The target was a bacterial methyltransferase type 12.

Target sequence: MHTGRPAPIVSSVPVRLSPRLSAIVNALPLQPHSRVLEIGCGPGAAARAVAGRLTTGHILAVDRSATAVAQARAAAAEEIGSGRMSVRQVAAEGFVLQPDEEPFDLVFAVRVGALDGRHPEAGERVLRRLGRATTADARLFVDGGDPLRELLIPRPESPDEI

Starting minibinder sequence: PPPPLTEDDNAELQEIYFEANELDDDLNPVVDVVARASVRVLRGEGTPEETEVARRFFALLAKDPELAEQFRRAARAL

The two are predicted to dock like this:
């Protein structure tokens, strides 16, 4: 007679991704414990796919659009209910960690104009916010590379390295 | 009641958001960008990109009454 270990509960409907978004998510250096921040999540498809690859980690998906956030919350009810994902309405320039949040170790953004060079002053403000919200080893990726391009996160304790 | 968006519809909505971000600075809410594109298309001033984004978005509005209401609200503000 075996006293049981509980069976793992595996419950997931595969997230449908376009080929573009699938390539991006597959290229991210995800670990099962990653704490991930997505900027400009839109309706949440990338965040849901990332959440499906996490076990002890978490993805926070942010967007300034109330419409996008409402759609992301509706689509991601399972991922949110499992604790692997959360969604927040906030502009990237205003992002701060909540008092009980651990810093993020991976940040990505897809088709976000504040981070693609179109708005360098807004981009600088976003990067400073990320420097305060991320671990010292955190990495930031955007699209437009092969398929990703890495950006440097300026850190507050390295004043001349920005 | 209409069925919720399918997983394919959610993927399509994500691609529409990407294309809308290309039409504008991405500092504006995406629904407002799509609404402006739609007005330009109705005036005969839409670019091919604006026309395609608007067409794809309207197909999803037929399936999602809450998204349709959010769009109507944004369009009234224009």
């Amino acid at each position: 007679m075996h006293t049981g270990r509980p069976a793992p509960i595996v419950s997931s409907v595969p997230v449908r991704l376009s080929p573009r978004l699938s390539a991006i998510v597959n290229a991210l250096p995800l670990q099962p414990h990653s704490r991930v921040l997505e900027i400009g999540c839109g309706p949440g498809a990338a965040a849901r796919a990332v959440a499906g690859r996490l076990t002890t980690g978490h993805i926070l998906a942010v967007d300034r659009s109330a419409t996008a956030v409402a759609q992301a919350r509706a689509a991601a009810a399972e991922e949110i209910g499992s604790g692997r994902m959360s969604v927040r309405q906030v502009a990237a320039e205003g992002f701060v960690l909540q008092p009980d949040e651990e810093p993020f170790d991976l940040v990505f953004a897809v088709r976000v104009g504040a981070l693609d060079g179109r708005h360098p002053e807004a981009g600088e403000r976003v990067l400073r916010r990320l420097g305060r919200a991320t671990t010292a080893d955190a990495r930031l990726f955007v699209d437009g590379g092969d398929p990703l391009r890495e950006l440097l996160i300026p850190r507050p304790e390295s004043p001349d390295e920005i | 009641p209409p069925p919720p968006l399918t997983e394919d519809d959610n993927a399509e909505l994500q691609e529409i958001y990407f294309e809308a971000n290309e039409l504008d600075d991405d500092l504006n809410p995406v629904v407002d960008v799509v609404a402006r594109a739609s007005v330009r298309v109705l005036r005969g001033e839409g670019t091919p990109e604006e026309t395609e984004v608007a067409r794809r978005f309207f197909a999803l509005l037929a399936k999602d009454p809450e998204l349709a209401e959010q769009f109507r609200r944004a369009a009234r503000a224009l």

All structures and effects on binding described here were computed predictions, not measurements.

## Variant 1: Q14M+E15F+D25K+V30T

In the binder's first helix, Q14 hydrogen-bonded to the backbone of target G44 and A45, and E15 engaged target S18 and R20. In the following loop, D25 made a backbone hydrogen bond to target H119, and V30 grazed target S65. Replacing all four was predicted to diminish binding. No reliable pose emerged, possibly because methionine and phenylalanine could not reproduce the helix's polar bonds.

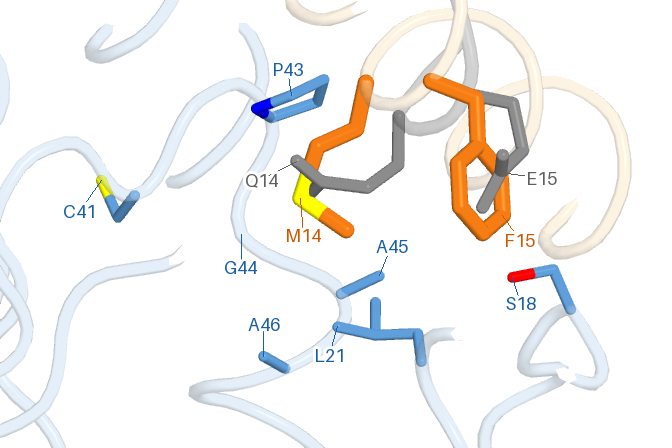
Q14M and E15F overlaid on the parent pose near target S18, G44 and A45, with old side chains gray, new ones orange and target residues blue. Only one of the repeated predictions is pictured each time, with dashes for its possible hydrogen bonds; only those that persist from model to model count as bonds in the text.

## Variant 2: L13A+L67W

Binder L13, in helix 1, rested against target P43 and Q71, while L67, in helix 4, brushed target T67 and Q71. The predicted effect was negative, and the binder's placement became uncertain. Alanine may have given up useful packing, or tryptophan may have crowded the interface.

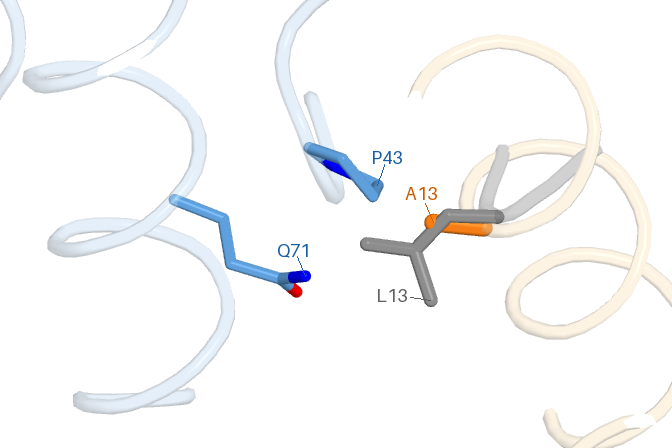
L13A beside target P43 and Q71.

## Variant 3: A11K+N28E

A11 in the binder's first helix lay against target R16, whereas loop residue N28 had no steady partner. This variant was inferior by the score and lacked a dependable pose. A long, positive lysine beside an arginine plausibly brought both crowding and repulsion.

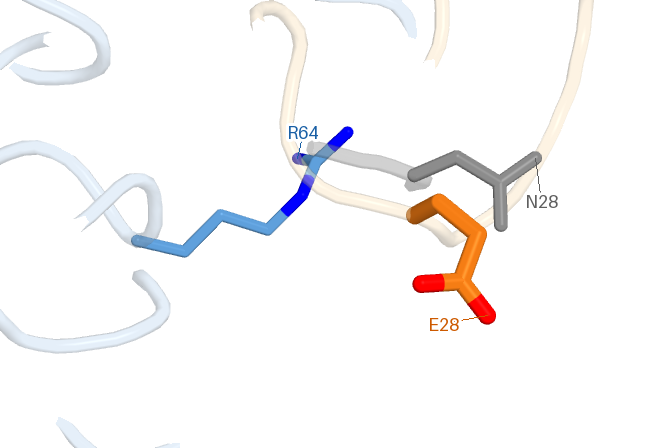
N28E superimposed on the parent pose near target R64.

## Variant 4: L13W+D26T

These substitutions enlarged binder L13, the neighbor of target P43 and Q71, and replaced loop residue D26, which skimmed target H119. The result was expected to be a weaker binder. Its contacts could not be assigned, but tryptophan may have been too bulky for the leucine's site.

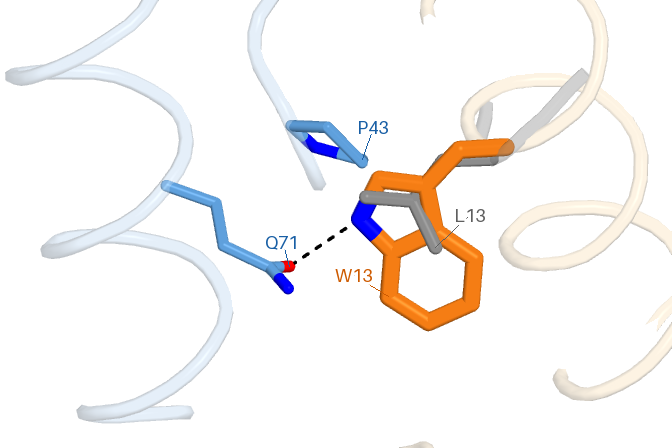
L13W with target P43 and Q71.

## Variant 5: E15R+N28R

Binder E15 formed a salt bridge with target R20 and a hydrogen bond with target S18; binder N28 made no lasting contact. Two arginines in their place were predicted to diminish binding. The complex was poorly defined, probably in part because position 15 now carried the same charge as its former partner.

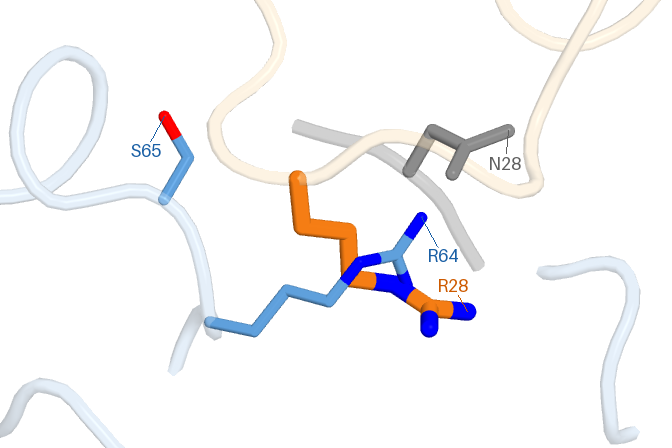
N28R laid onto the parent pose beside target R64 and S65.

## Variant 6: L13V+P29Q

Binder L13 packed against target P43 and Q71, and loop residue P29 only grazed target S65. The pair of substitutions proved inferior by the score, with no trustworthy pose. Valine's shorter reach and lower helix propensity could have been responsible, as could a loop loosened by losing proline.

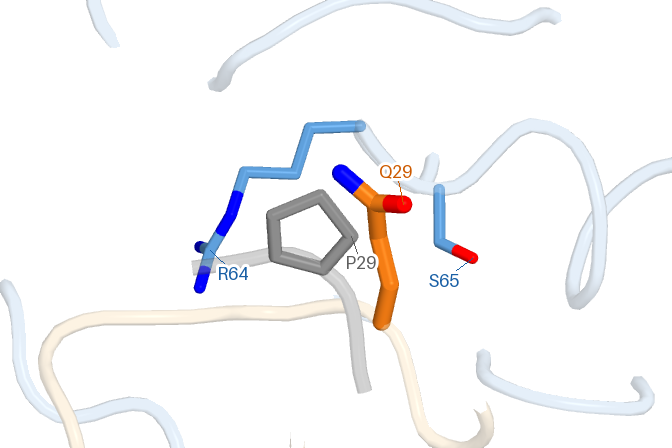
P29Q overlaid on the parent pose near target R64 and S65.

## Variant 7: N10D+Y17R

Within the binder's first helix, N10 lightly touched target R48 and A75, while Y17 covered target G42, P43 and A68. The predicted effect was negative. No clear arrangement was found, but that small, uncharged patch probably suited an aromatic ring better than a flexible cation.

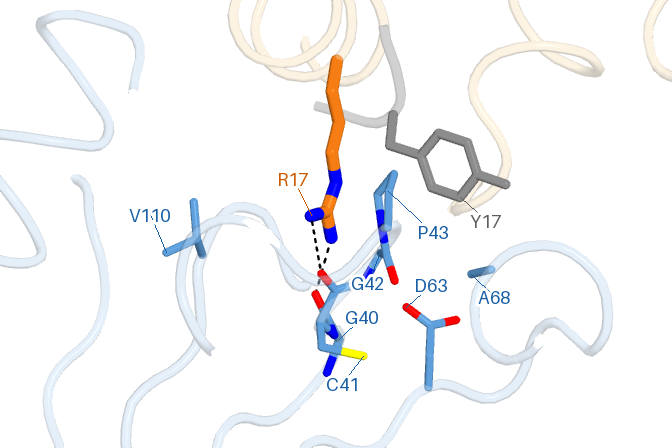
Y17R near target G42, P43, D63 and A68.

## Variant 8: E15L+F18V+D25E+V30A

Binder F18, in helix 1, nestled among target R20, L21, V110 and R111, and E15 paired with target R20. In the binder's loop, D25 bonded to target H119 and V30 brushed target S65. The variant was expected to bind more weakly and could not be placed reliably. Loss of the E15 salt bridge was one plausible cause among several.

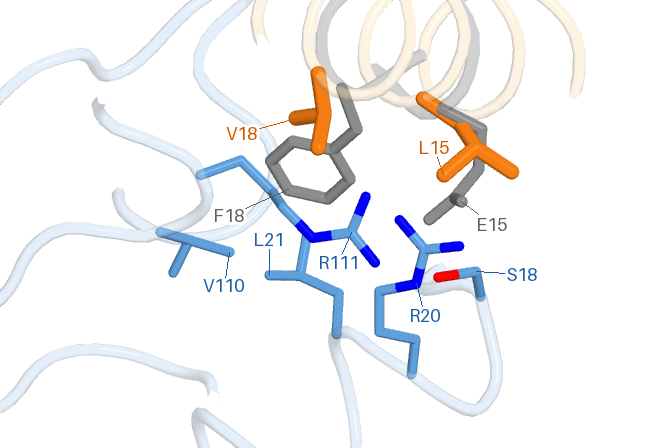
F18V and E15L on the parent pose, with target S18, R20, L21, V110 and R111.

## Variant 9: Q14L+E15Q

Binder Q14 reached the backbone of target G44 and A45, and binder E15 held target S18 and R20. Although side-chain sizes changed little, the substitutions were predicted to diminish binding and left the pose unresolved. Shape alone apparently could not replace the amide at position 14 and the charge at 15.

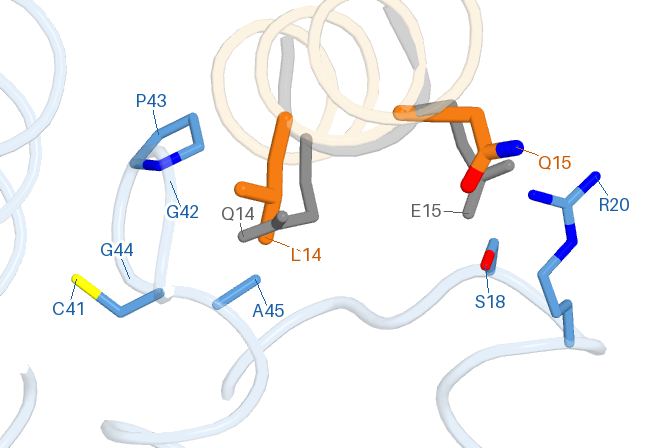
Q14L and E15Q superimposed on the parent pose near target S18, R20, G44 and A45.

## Variant 10: I16L+Q70Y

Binder I16, in helix 1, had no persistent target contact, while Q70, in helix 4, leaned on target T67 and hydrogen-bonded to it. By the score, this variant was inferior. No convincing complex emerged; perhaps the rigid tyrosine could not mimic the glutamine's bond.

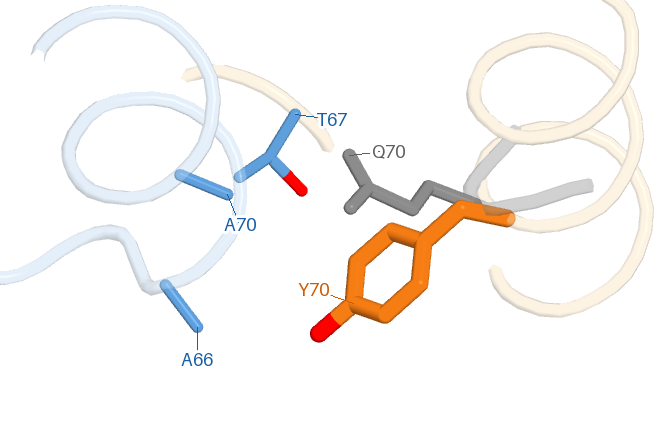
Q70Y laid onto the parent pose beside target A66, T67 and A70.

## Variant 11: N28W

Tryptophan replaced binder N28, a loop residue without a steady partner. The predicted effect was negative, and the pose again became uncertain. The contacts did not explain this result.

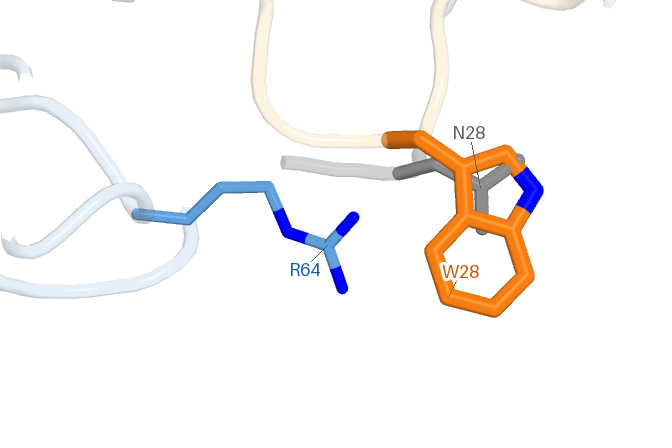
N28W near target R64.

## Variant 12: E15R+F18Y+E19S+L27A

Binder E15 and E19 both formed salt bridges with target R20, against which binder F18 also packed. Loop residue L27 touched target H119 and made a backbone hydrogen bond to target R64. A weaker binder was expected from this combination, which had no settled pose. Removing two acids near target R20 while adding an arginine was a likely liability.

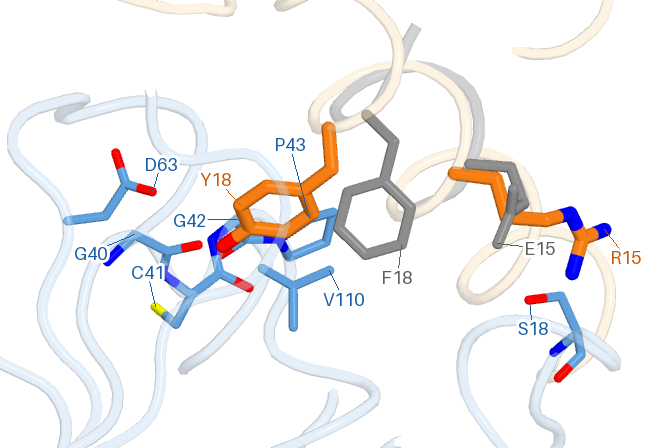
F18Y and E15R overlaid on the parent pose near target S18, P43 and V110.

## Variant 13: E15K

This substitution reversed the charge of binder E15, the partner of target S18 and R20. On its own it was predicted to diminish binding. Although no reliable contacts were available, the result supported a preference for an acid opposite target R20. The starting design remained the parent sequence.

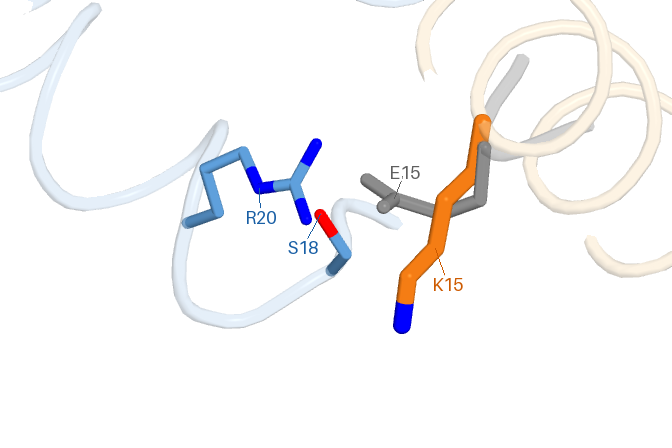
E15K on the parent pose, with target S18 and R20.

## Variant 14: F18D+L27P

Binder F18 lay against target R20, L21, V110 and R111, and binder L27 met target R64 and H119. The pair was predicted to boost binding greatly, and this variant became the parent sequence.

D18 gave up the nonpolar partners but stayed against target R20 and R111, forming a salt bridge with R20. P27 kept the packing on target H119, though not the backbone bond to R64. Elsewhere, binder A11, P29 and D32 gained contacts with target L17, R64 and S65, respectively. Binder E19 lost its bridge to target R20, N21 its bond to the target R111 backbone, and V31 its contact with target T67. An acid probably suited the two flanking arginines better than a phenyl ring, and proline may have stiffened the loop, but neither substitution was tested alone.

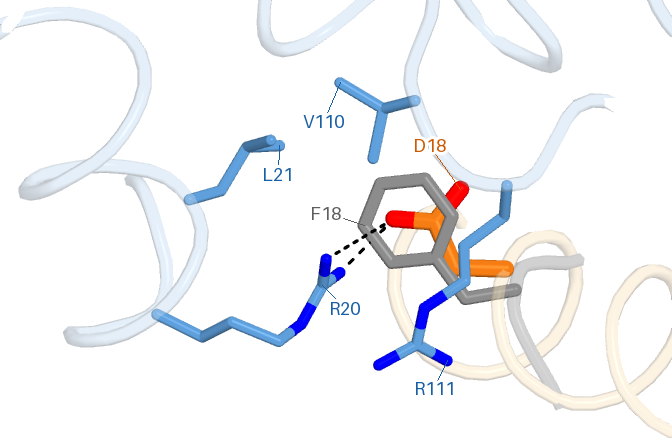
F18D among target R20, L21, V110 and R111.

## Variant 15: E7I+D18N+N21V+D24S

Binder E7 and D18 formed salt bridges with target R48 and R20, respectively, while binder N21 and D24 made backbone hydrogen bonds to target R118. The variant was far inferior to its parent by the score and had no credible pose. Stripping three acids from a face presented to arginines was the likeliest explanation.

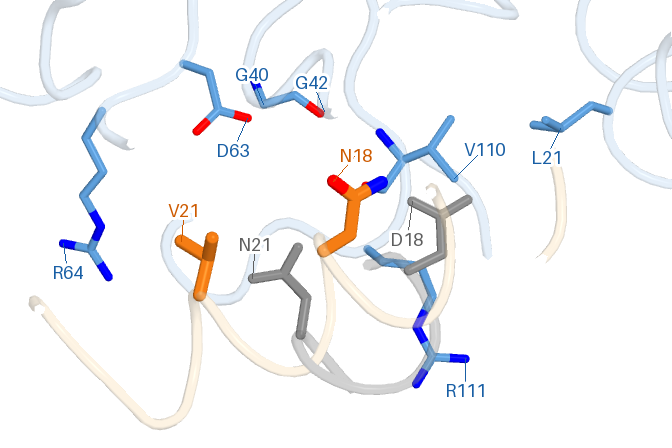
D18N and N21V near target L21, R64, V110 and R111.

## Variant 16: D8E+E15Q

In helix 1, binder D8 paired with target R16, and E15 with target R20. The predicted effect was strongly negative, leaving the binder's position in doubt. Neutralizing position 15 presumably cost a salt bridge, although the longer acid at position 8 might also have fitted poorly.

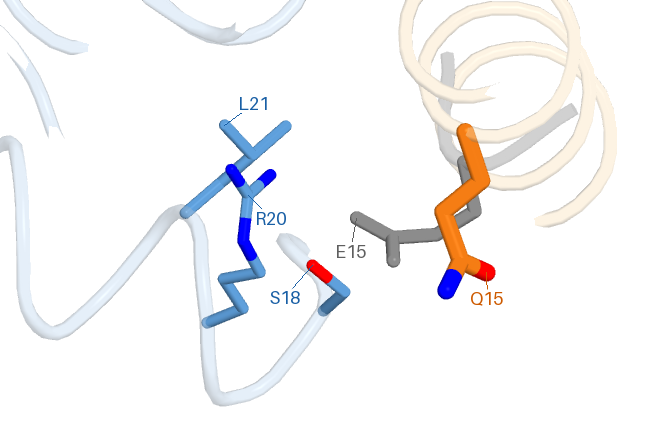
E15Q beside target S18, R20 and L21.

## Variant 17: Q14A

Binder Q14 fitted against target L21, P43 and A45 and hydrogen-bonded to the backbone of target G44 and A45. Truncating it gave what was expected to be a much weaker binder. A14 retained only the contact with target P43, and binder A11 lost its contact with target L17. The glutamine thus appeared to be an anchor, combining close packing with an amide that reached the target's main chain.

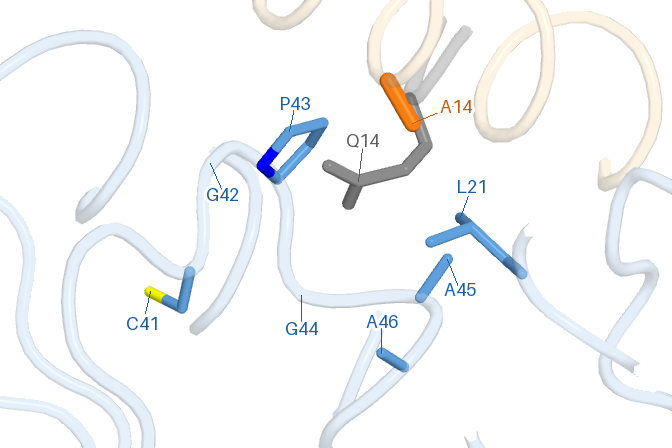
Q14A with target L21, P43, G44 and A45.

## Variant 18: V33P

Binder V33, at the start of helix 2, had no steady contact with the target. Proline there was superior by the score and was carried into the parent sequence. P33 merely brushed target R64, so direct contact explained little. Proline is often favorable in a helix's first turn, and it may have steadied the preceding loop.

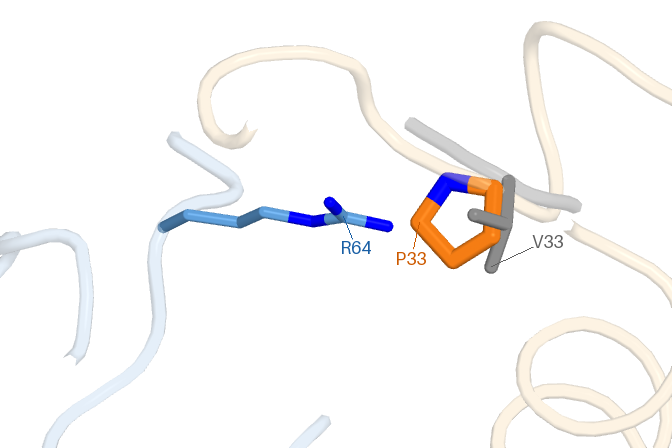
V33P near target R64.

## Variant 19: P29E+V30D+F57Y+Q70R

Binder P29 rested on target R64, and binder Q70 on target T67 and A70. Neither V30 in the loop nor F57 in helix 3 had a lasting partner. Together the substitutions were predicted to boost binding, and all were kept.

R70 packed against target A70 and Q71 and hydrogen-bonded to Q71. E29 and D30 only grazed target R64, and Y57 made no steady contact. Binder D32 gained packing on target T67, while binder L67 lost its packing on target Q71. The new hydrogen bond and the added negative charge near target R64 may both have helped, but their contributions could not be separated.

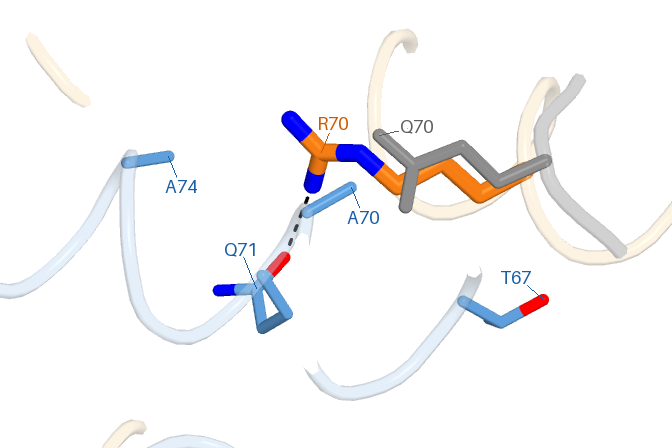
Q70R beside target T67, A70, Q71 and A74.

## What the predictions favored

The best design carried F18D+L27P+P29E+V30D+V33P+F57Y+Q70R. It was far superior to the start by the score, and its interface was modelled with confidence.

Final sequence: PPPPLTEDDNAELQEIYDEANELDDDPNEDVDPVARASVRVLRGEGTPEETEVARRYFALLAKDPELAERFRRAARAL

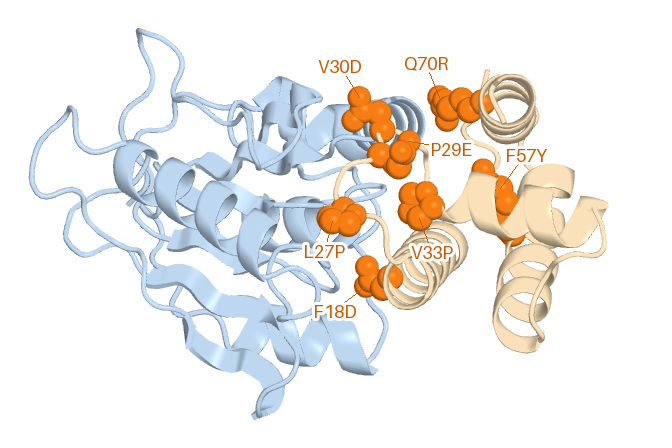
The final complex, with the target pale blue, the binder pale orange and side chains that differ from the start as orange spheres.

The predictions favored an acidic first helix matched to the target's arginines: binder E7 to R48, D8 to R16, E15 and D18 to R20, and E22 to R111. Among these, binder Q14 anchored the helix to the backbone of target G44 and A45. Packing came from a small residue at binder position 11, leucine at 13 and an aromatic ring at 17, although these were varied only alongside other substitutions.

Beyond that helix, the favored binder had prolines at 27 and 33, loop acids near target R64, hydrogen bonds from D25 and D32 to target H119 and S65, and an arginine at 70 reaching target Q71. The clearest things to avoid, each predicted to diminish binding on its own, were truncating binder Q14, placing a positive charge at position 15, and putting tryptophan at position 28.